# Mutating a minibinder against a LysR family substrate-binding domain

A leucine sits in a loop of the target, its hydrocarbon side chain set among charged neighbours. That loop and a nearby helix form the binding site on this LysR family substrate-binding domain-containing protein from Microbacteriaceae.

Target sequence: MDVERFTIAFVTGVTLTRWTSAWQERHASVPLGFLPTFEDDQLAALLTREADIAFVRLPVESEGLSVIPLYVEQPMVVAQKGHAIEATDAVTLADLDGELRVDENLSPADAVELVAAAGGIVLLPQSVARLAARKDVVARPVTDAAETRIALVWRADDTTPEIEEFVGIVRGRTANSSRSVQPEPVAPKKAPPKPAVKKAKPITGRTRPRKPRRR

Starting minibinder, 90 residues: MKRLTFKSIKLKPGSKPSSEVTLTVSFTESPQGIQVFMKIKAGKKSMSSNKLITNEEEIKKRLEKIPLEPEIKEKIIKEFKKELKKYLSR

Folding the sequences together gives this model.
């Protein structure tokens, strides 16, 4: 009874627009669904089949899942305005030695609120630090901190033509992305062609990956 | 191990914790110096620092990075100096 839908889960900080725009251009008849997730529960929608595919921040429990690593994220330190990091363009972990650090796996918003109120620091991926930005904190790159990585995951035993098509879109664009920030303003090396190409191999699935008047 | 506890502190001029902010500072002797553990707790949220410190200049430098009231910093330094004196007299 419901319209067939391709549902994408995504963890805090992931921006989908460049990939979902390509999907909508090629597959306008397959509507997209979106489910935001948080790091403490990135896989629930996938495992309950509420989502078809998920963008996650590694590590995740990957048994039974297909995992494609995508891009690394710039680690950032967040501190109160007036903190010494404000006067710099970037810092090292040694520069942060002895600082009070947020202890628990707080949400990024809670962590930044604690930093704003009490001082100290928190390390966050750049995309997350941007979402949690406030007028009373600053963020700076940490040049030698461990990077995090965004990955695309789905149930390994349920790889559908729609999943393969979306993976193909993401892999074509991820090669040109150097950050987890905005869809790049840079010129893509490949114009996203209408996929006149693929029709030659129709799959017996229910939705056609390519669209409209192509057969 | 020696422990100081400061309740109802302010960490930043103009900030207001939701109920109380508590600072705990622990000094633990080790073979290499004095392990100084600091924890700030505000409700369920906390942050901490743990650092081996071997001289008075080092503790002062570390406290400069933390926006504590000067009276609290002085008490921490005073207690560190006591623990350092005991450590050095072994």
């Amino acid at each position: 009874m419901d319209v067939e839908r391709f549902t994408i889960a995504f963890v805090t900080g992931v921006t989908l627009t460049r990939w979902t725009s390509a999907w909508q251009e090629r597959h306008a008849s397959v509507p997209l669904g979106f489910l935001p997730t948080f790091e403490d529960d990135q896989l629930a929608a996938l495992l309950t089949r509420e989502a078809d595919i998920a963008f996650v921040r590694l590590p995740v429990e990957s048994e039974g899942l297909s995992v494609i690593p995508l891009y690394v994220e710039q680690p950032m330190v967040v501190a109160q305005k007036g903190h010494a990091i404000e006067a710099t363009d970037a810092v090292t972990l040694a520069d942060l030695d002895g600082e009070l650090r947020v202890d628990e796996n707080l949400s990024p918003a809670d962590a930044v609120e604690l930093v704003a109120a009490a001082g100290g620091i928190v390390l966050l991926p750049q995309s997350v630090a941007r979402l949690a930005a406030r007028k009373d904190v600053v963020a700076r790159p940490v040049t030698d901190a461990a990077e995090t990585r965004i990955a695309l995951v789905w149930r390994a035993d349920d790889t559908t033509p729609e999943i393969e098509e979306f993976v193909g879109i993401v892999r074509g664009r991820t090669a040109n992305s150097s950050r987890s920030v905005q869809p790049e303003p840079v010129a893509p090396k490949k114009a996203p062609p209408k996929p006149a190409v693929k029709k030659a191999k129709p799959i017996t699935g229910r939705t056609r990956p390519r669209k409209p008047r192509r057969r | 191990m020696k422990r100081l506890t400061f309740k109802s502190i302010k960490l930043k001029p103009g900030s207001k914790p939701s109920s109380e902010v508590t600072l705990t500072v622990s000094f633990t002797e080790s073979p290499q110096g004095i392990q100084v553990f600091m924890k700030i707790k505000a409700g369920k949220k906390s942050m901490s620092s743990n650092k081996l410190i071997t001289n008075e200049e080092e503790i002062k430098k570390r406290l400069e990075k933390i926006p504590l009231e000067p009276e609290i910093k002085e008490k921490i330094i005073k207690e560190f100096k006591k623990e350092l004196k005991k450590y050095l007299s072994r």

All structures and outcomes here come from computation, not from experiment.

The binder's fourth strand runs alongside the target's loop, with Ser46 and Ser48 pairing backbone to backbone with target Asp103 and Arg101. Binder Ile40, Met47, Ser49 and Ile66 surround the leucine, Leu100. Each round mutates the incumbent, the best design so far.

## Round 1: R62Y

The R62Y variant is predicted to bind the target far more avidly than the starting design. Arg62, in the binder's first helix, only grazes target Gly98, whereas tyrosine rests against it. Glycine leaves its backbone exposed, which plausibly suits a flat ring. Binder Lys51 and Pro67 also gain contacts, although Lys45 loses its salt bridge to target Glu113. R62Y becomes the incumbent.

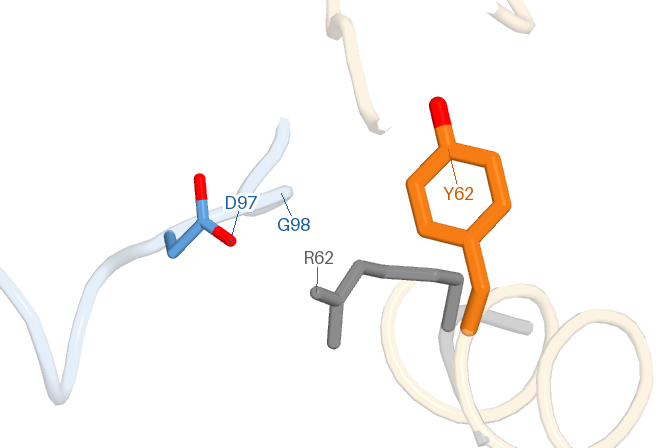
R62Y near target Asp97 and Gly98, with the old side chain gray, the new one orange and target residues blue. These views use one predicted model apiece and draw its polar contacts as dashes; the text counts only contacts that most of the models share.

## Round 2: K45L, S46I and K65R

Consider K45L, S46I and K65R together. Relative to the incumbent, predicted affinity is sharply lowered. Leu45 still touches target Leu106 and Leu114, and Arg65 adds a salt bridge to target Glu99. Ile46 keeps the backbone pairing but lacks serine's hydroxyl, giving up hydrogen bonds to target Asp103 and Glu104. That loss may contribute, as may binder Leu11 leaving target Ala118.

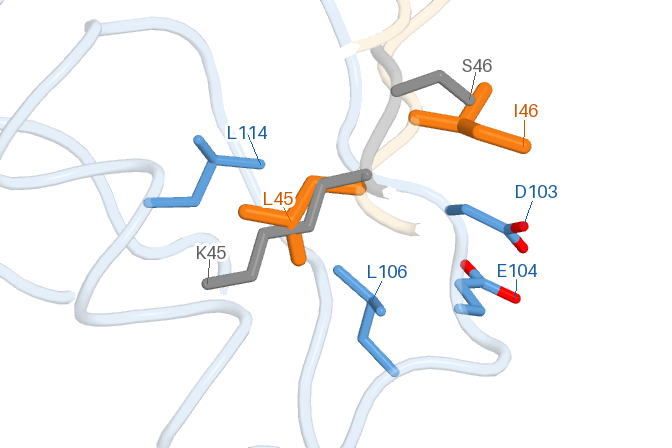
S46I and K45L beside target Asp103, Glu104, Leu106 and Leu114.

## Round 3: M47Y, S48D and K51D

M47Y, S48D and K51D: a much worse binder in the prediction. The model cannot place it reliably, so any explanation rests on the old contacts. Tyrosine may be too bulky for methionine's space between target Leu100 and Leu114, while Asp48 and Asp51 would bring negative charge toward their predecessors' partners, target Asp103 and Asp97.

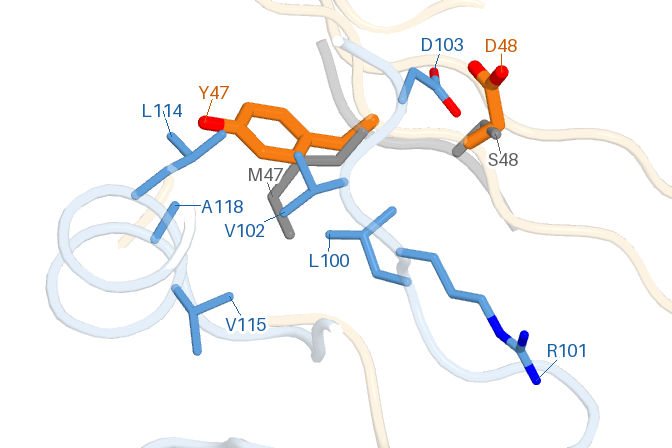
M47Y and S48D laid onto the earlier pose, near target Leu100, Arg101, Asp103 and Leu114.

## Round 4: M47A, Y62Q and P67Y

Our model estimates that M47A, Y62Q and P67Y together boost binding. Ala47 retains only target Leu100 and Val102 from methionine's broad footprint, and Tyr67 gives up proline's contact with Leu100. Gln62, however, both touches target Gly98 and hydrogen-bonds to its backbone. The binder shifts, and its Lys45 forms salt bridges with target Asp110 and Glu113. These gains may outweigh the losses, though no single mutation can take the credit. All three carry forward.

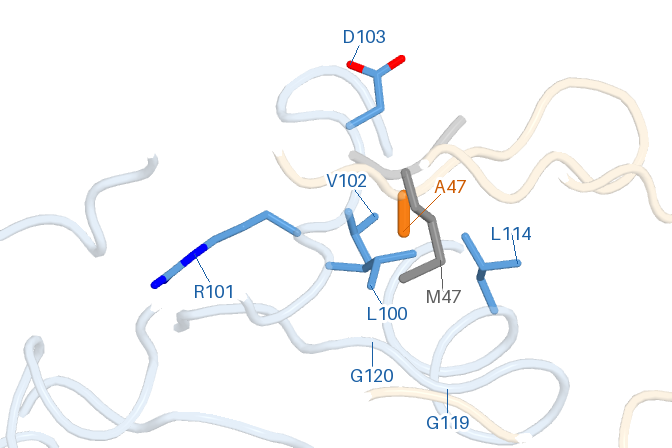
M47A amid target Leu100, Val102 and Leu114.

## Round 5: Q35R, I40V and S46N

The Q35R, I40V and S46N variant is expected to bind far less avidly than the incumbent. Position 35 stays off the interface, Val40 still meets target Leu100, and Asn46 keeps the backbone pairing while leaning on target Asp103. The contacts do not explain so large a drop.

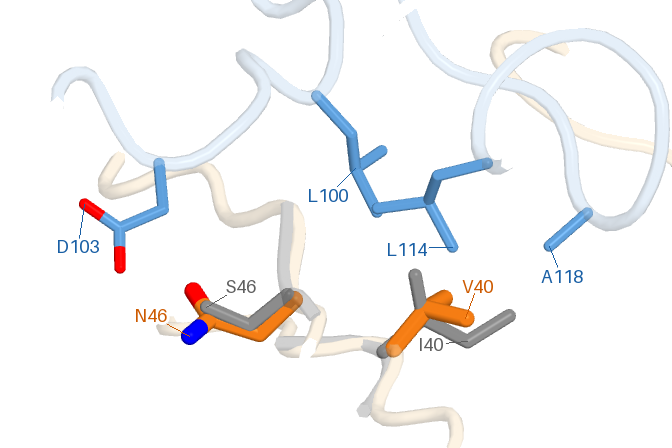
S46N and I40V with target Leu100, Asp103 and Leu114.

## Round 6: F6K, S49L and K51A

Consider F6K, S49L and K51A. Predicted affinity falls steeply, and no dependable pose emerges. Alanine cannot replace Lys51's salt bridge to target Asp97, and leucine may be too large where Ser49 meets target Leu100. Phe6 has no lasting target contact, but a charge there could disturb the binder's fold.

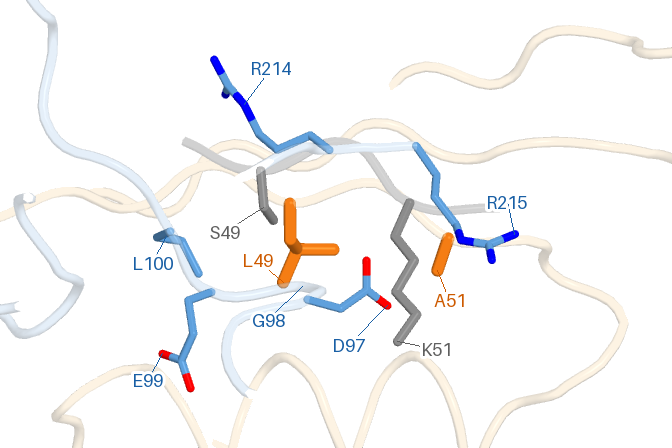
S49L and K51A laid onto the earlier pose, by target Asp97, Gly98 and Leu100.

## Round 7: S48K, Q62E and K65V

S48K, Q62E and K65V: a far weaker predicted binder, again with an uncertain placement. Lys48 would add positive charge near target Arg101. Glu62 cannot donate glutamine's hydrogen bond to the target backbone, and Val65 cannot supply lysine's salt bridge to target Glu99. Any of these could matter.

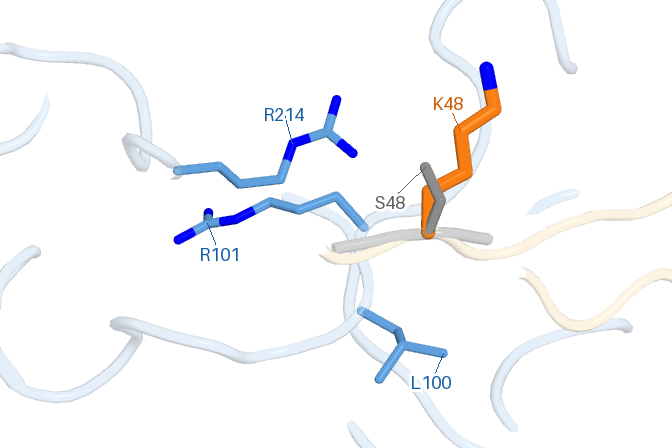
S48K laid onto the earlier pose, near target Leu100 and Arg101.

## Round 8: A47L, N50E and Q62S

Our model estimates that A47L, N50E and Q62S diminish binding. Leu47 recovers methionine's contacts, including target Leu114, but binder Lys45 loses both salt bridges and the short Ser62 no longer reaches target Gly98. Position 50 stays clear of the target. Extra hydrophobic contact apparently fails to repay the losses.

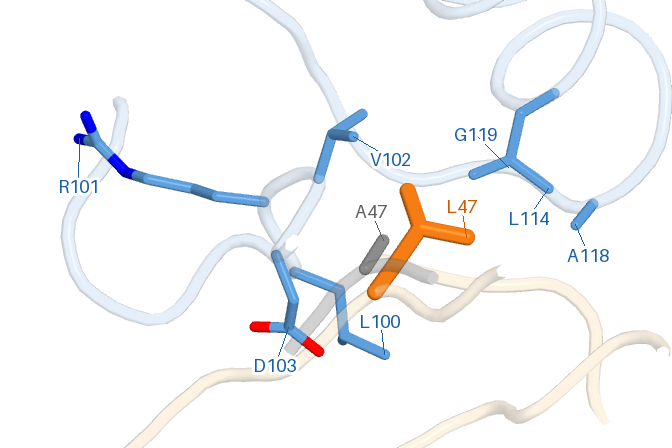
A47L among target Leu100, Arg101, Val102 and Leu114.

## Round 9: S49H

The S49H variant is predicted to bind far less avidly than the incumbent, and the model finds no convincing pose. This lone mutation puts a ring where serine sits against target Leu100. Together with the leucine of round 6, it suggests that position 49 has little room.

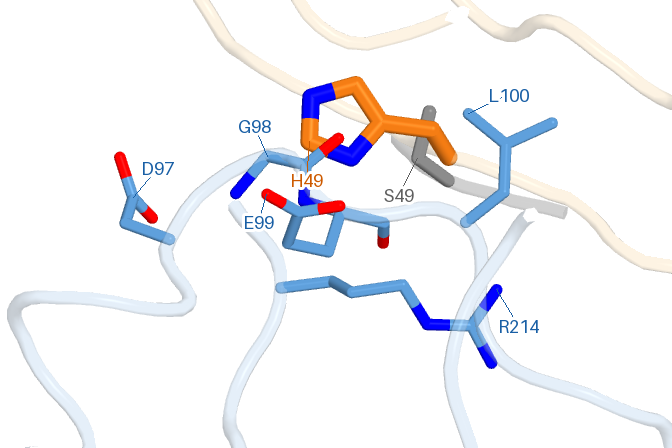
S49H laid onto the earlier pose, beside target Gly98, Glu99 and Leu100.

## Round 10: S48Q

Consider S48Q. Predicted affinity is neither appreciably raised nor lowered. Glutamine keeps serine's pairing with target Arg101, which uses only backbone atoms and so probably tolerates a longer neutral side chain. The incumbent keeps Ser48.

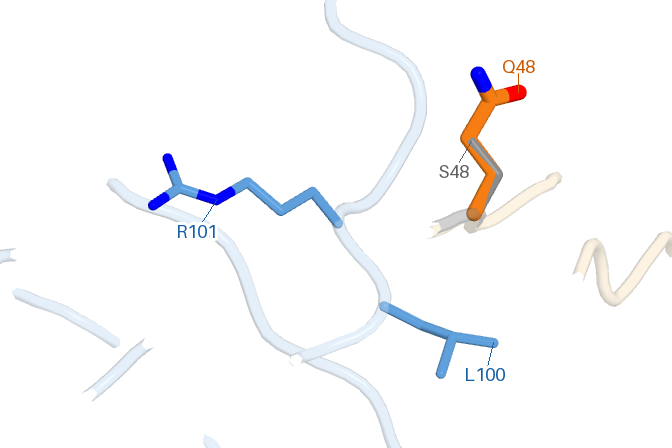
S48Q near target Leu100 and Arg101, with the old binder laid onto the new pose.

## Round 11: L11H, K45L and N50S

L11H, K45L and N50S: a worse binder by our computed estimate. His11 adds contacts with target Gln80 and Ala117, and Ser50 touches nothing on the target. Leu45 preserves contact with target Leu106 and Leu114 but cannot form salt bridges with Asp110 and Glu113, a plausible source of the decline.

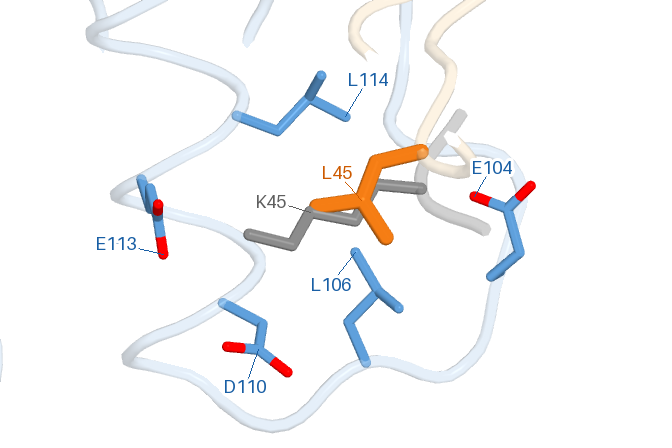
K45L facing target Leu106, Asp110, Glu113 and Leu114.

## Round 12: K39L, A42V and I76V

Our model estimates that K39L, A42V and I76V strengthen binding. Ala42 hardly reaches target Leu114, whereas valine's two extra methyl groups bring it into hydrophobic contact. Binder Ile66 also gains target Gly119. Positions 39 and 76 lie off the interface, making Val42 the most direct explanation, though it is not tested alone. This variant becomes the incumbent.

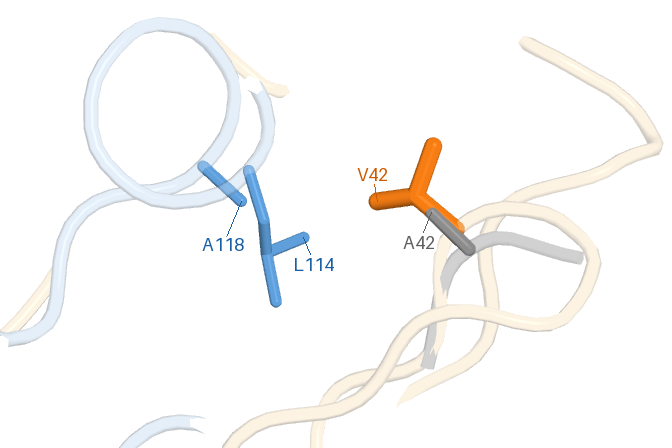
A42V beside target Leu114 and Ala118.

## Round 13: Q62T

The Q62T variant is predicted to bind less avidly than the incumbent. Threonine is polar but short, and it loses both the packing and the hydrogen bond at target Gly98. With nothing else mutated, this points to the value of reaching that glycine.

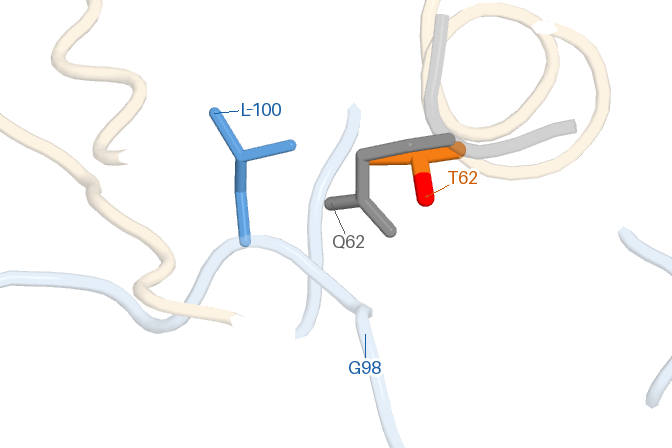
Q62T near target Gly98 and Leu100.

## Round 14: S46F, S49A and Q62I

Consider S46F, S49A and Q62I. Predicted affinity is lowered. Phe46 keeps its backbone pairing and lies against target Asp103, while the small Ala49 maintains contact with target Leu100. Ile62 loses hold of target Gly98, which, given round 13, may be enough to explain the result.

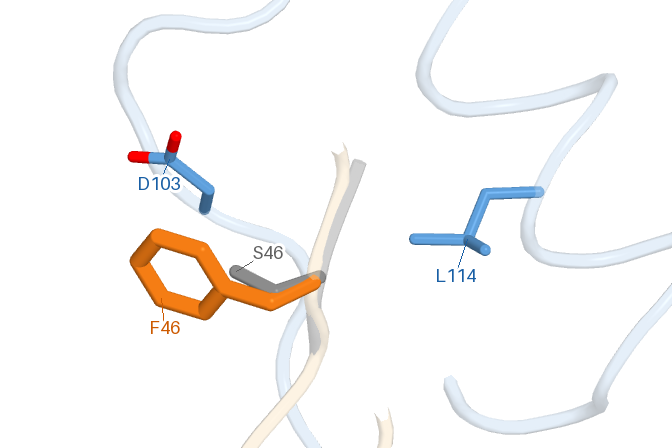
S46F with target Asp103 and Leu114.

## Round 15: I40V, S46L and I66S

I40V, S46L and I66S: a much poorer binder in the model. Val40 and Leu46 keep their predecessors' contacts, but the small, polar Ser66 abandons target Leu100 and Gly119. Neighbouring binder Lys65 also loses its salt bridge to target Glu99. Thinner hydrophobic cover over Leu100 is a reasonable suspect.

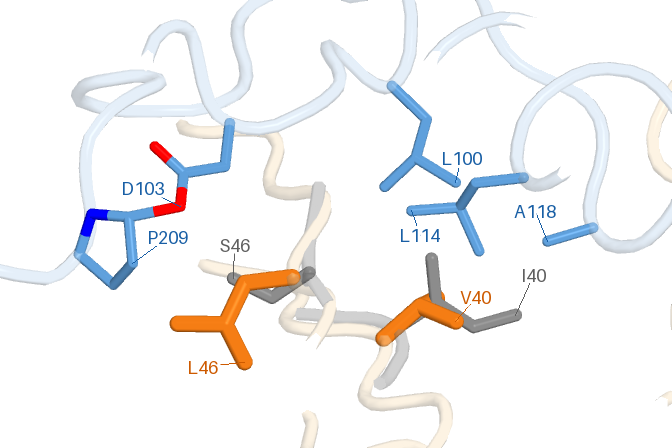
S46L and I40V near target Leu100, Asp103 and Leu114, with the old binder laid onto the new pose.

## Round 16: K12R, K45R and Q62S

Our model estimates that K12R, K45R and Q62S greatly diminish binding. Arg12 loses a marginal contact with target Ala116 and Ala117, and Arg45 keeps both salt bridges but packs less against target Asp110. Binder positions 62 and 65 both lose contact with target Gly98. That fits earlier rounds, without fully explaining the size of the fall.

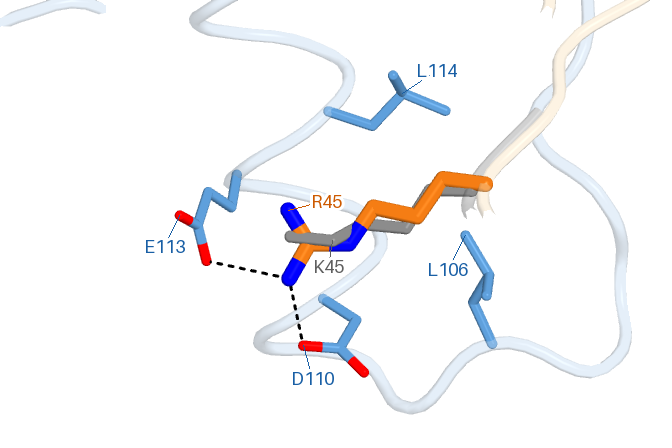
K45R facing target Leu106, Asp110, Glu113 and Leu114.

## The resulting design

The best design is the round 12 variant, which differs from the start by K39L, A42V, M47A, R62Q, P67Y and I76V. It is predicted to bind far better than the start, with a confidently modelled interface.

Final sequence: MKRLTFKSIKLKPGSKPSSEVTLTVSFTESPQGIQVFMLIKVGKKSASSNKLITNEEEIKKQLEKIYLEPEIKEKVIKEFKKELKKYLSR

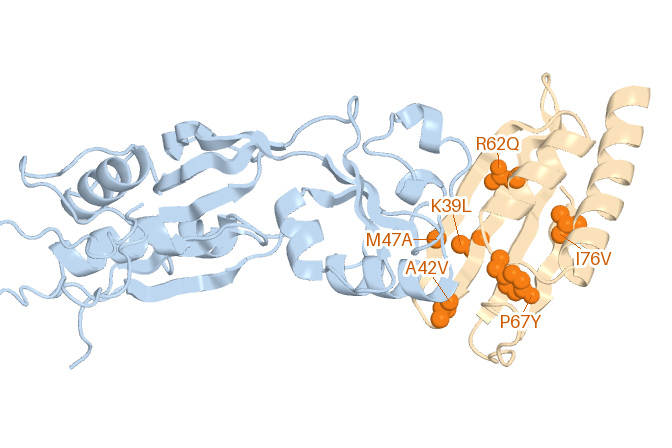
The final complex, with the target pale blue, the binder pale orange and side chains that differ from the start shown as orange spheres.

## What the target wants

The predictions favor a binder strand that pairs with target Arg101 and Asp103 through the backbone at positions 48 and 46. Around target Leu100, they favor isoleucines at binder positions 40 and 66 and small residues at 47 and 49. Valine at 42 adds hydrophobic contact with target Leu114.

Binder position 62 does best with a side chain that reaches target Gly98, as glutamine and tyrosine do. Lysines at 45, 51 and 65 complement the target's acids: Asp110 and Glu113, Asp97, and Glu99, respectively.

The predictions argue against bulk at 49 and against short or β-branched residues at 62. Removing the lysines' charge, shrinking the isoleucines and replacing Ser46 also look unfavorable, although those mutations appear only in combinations.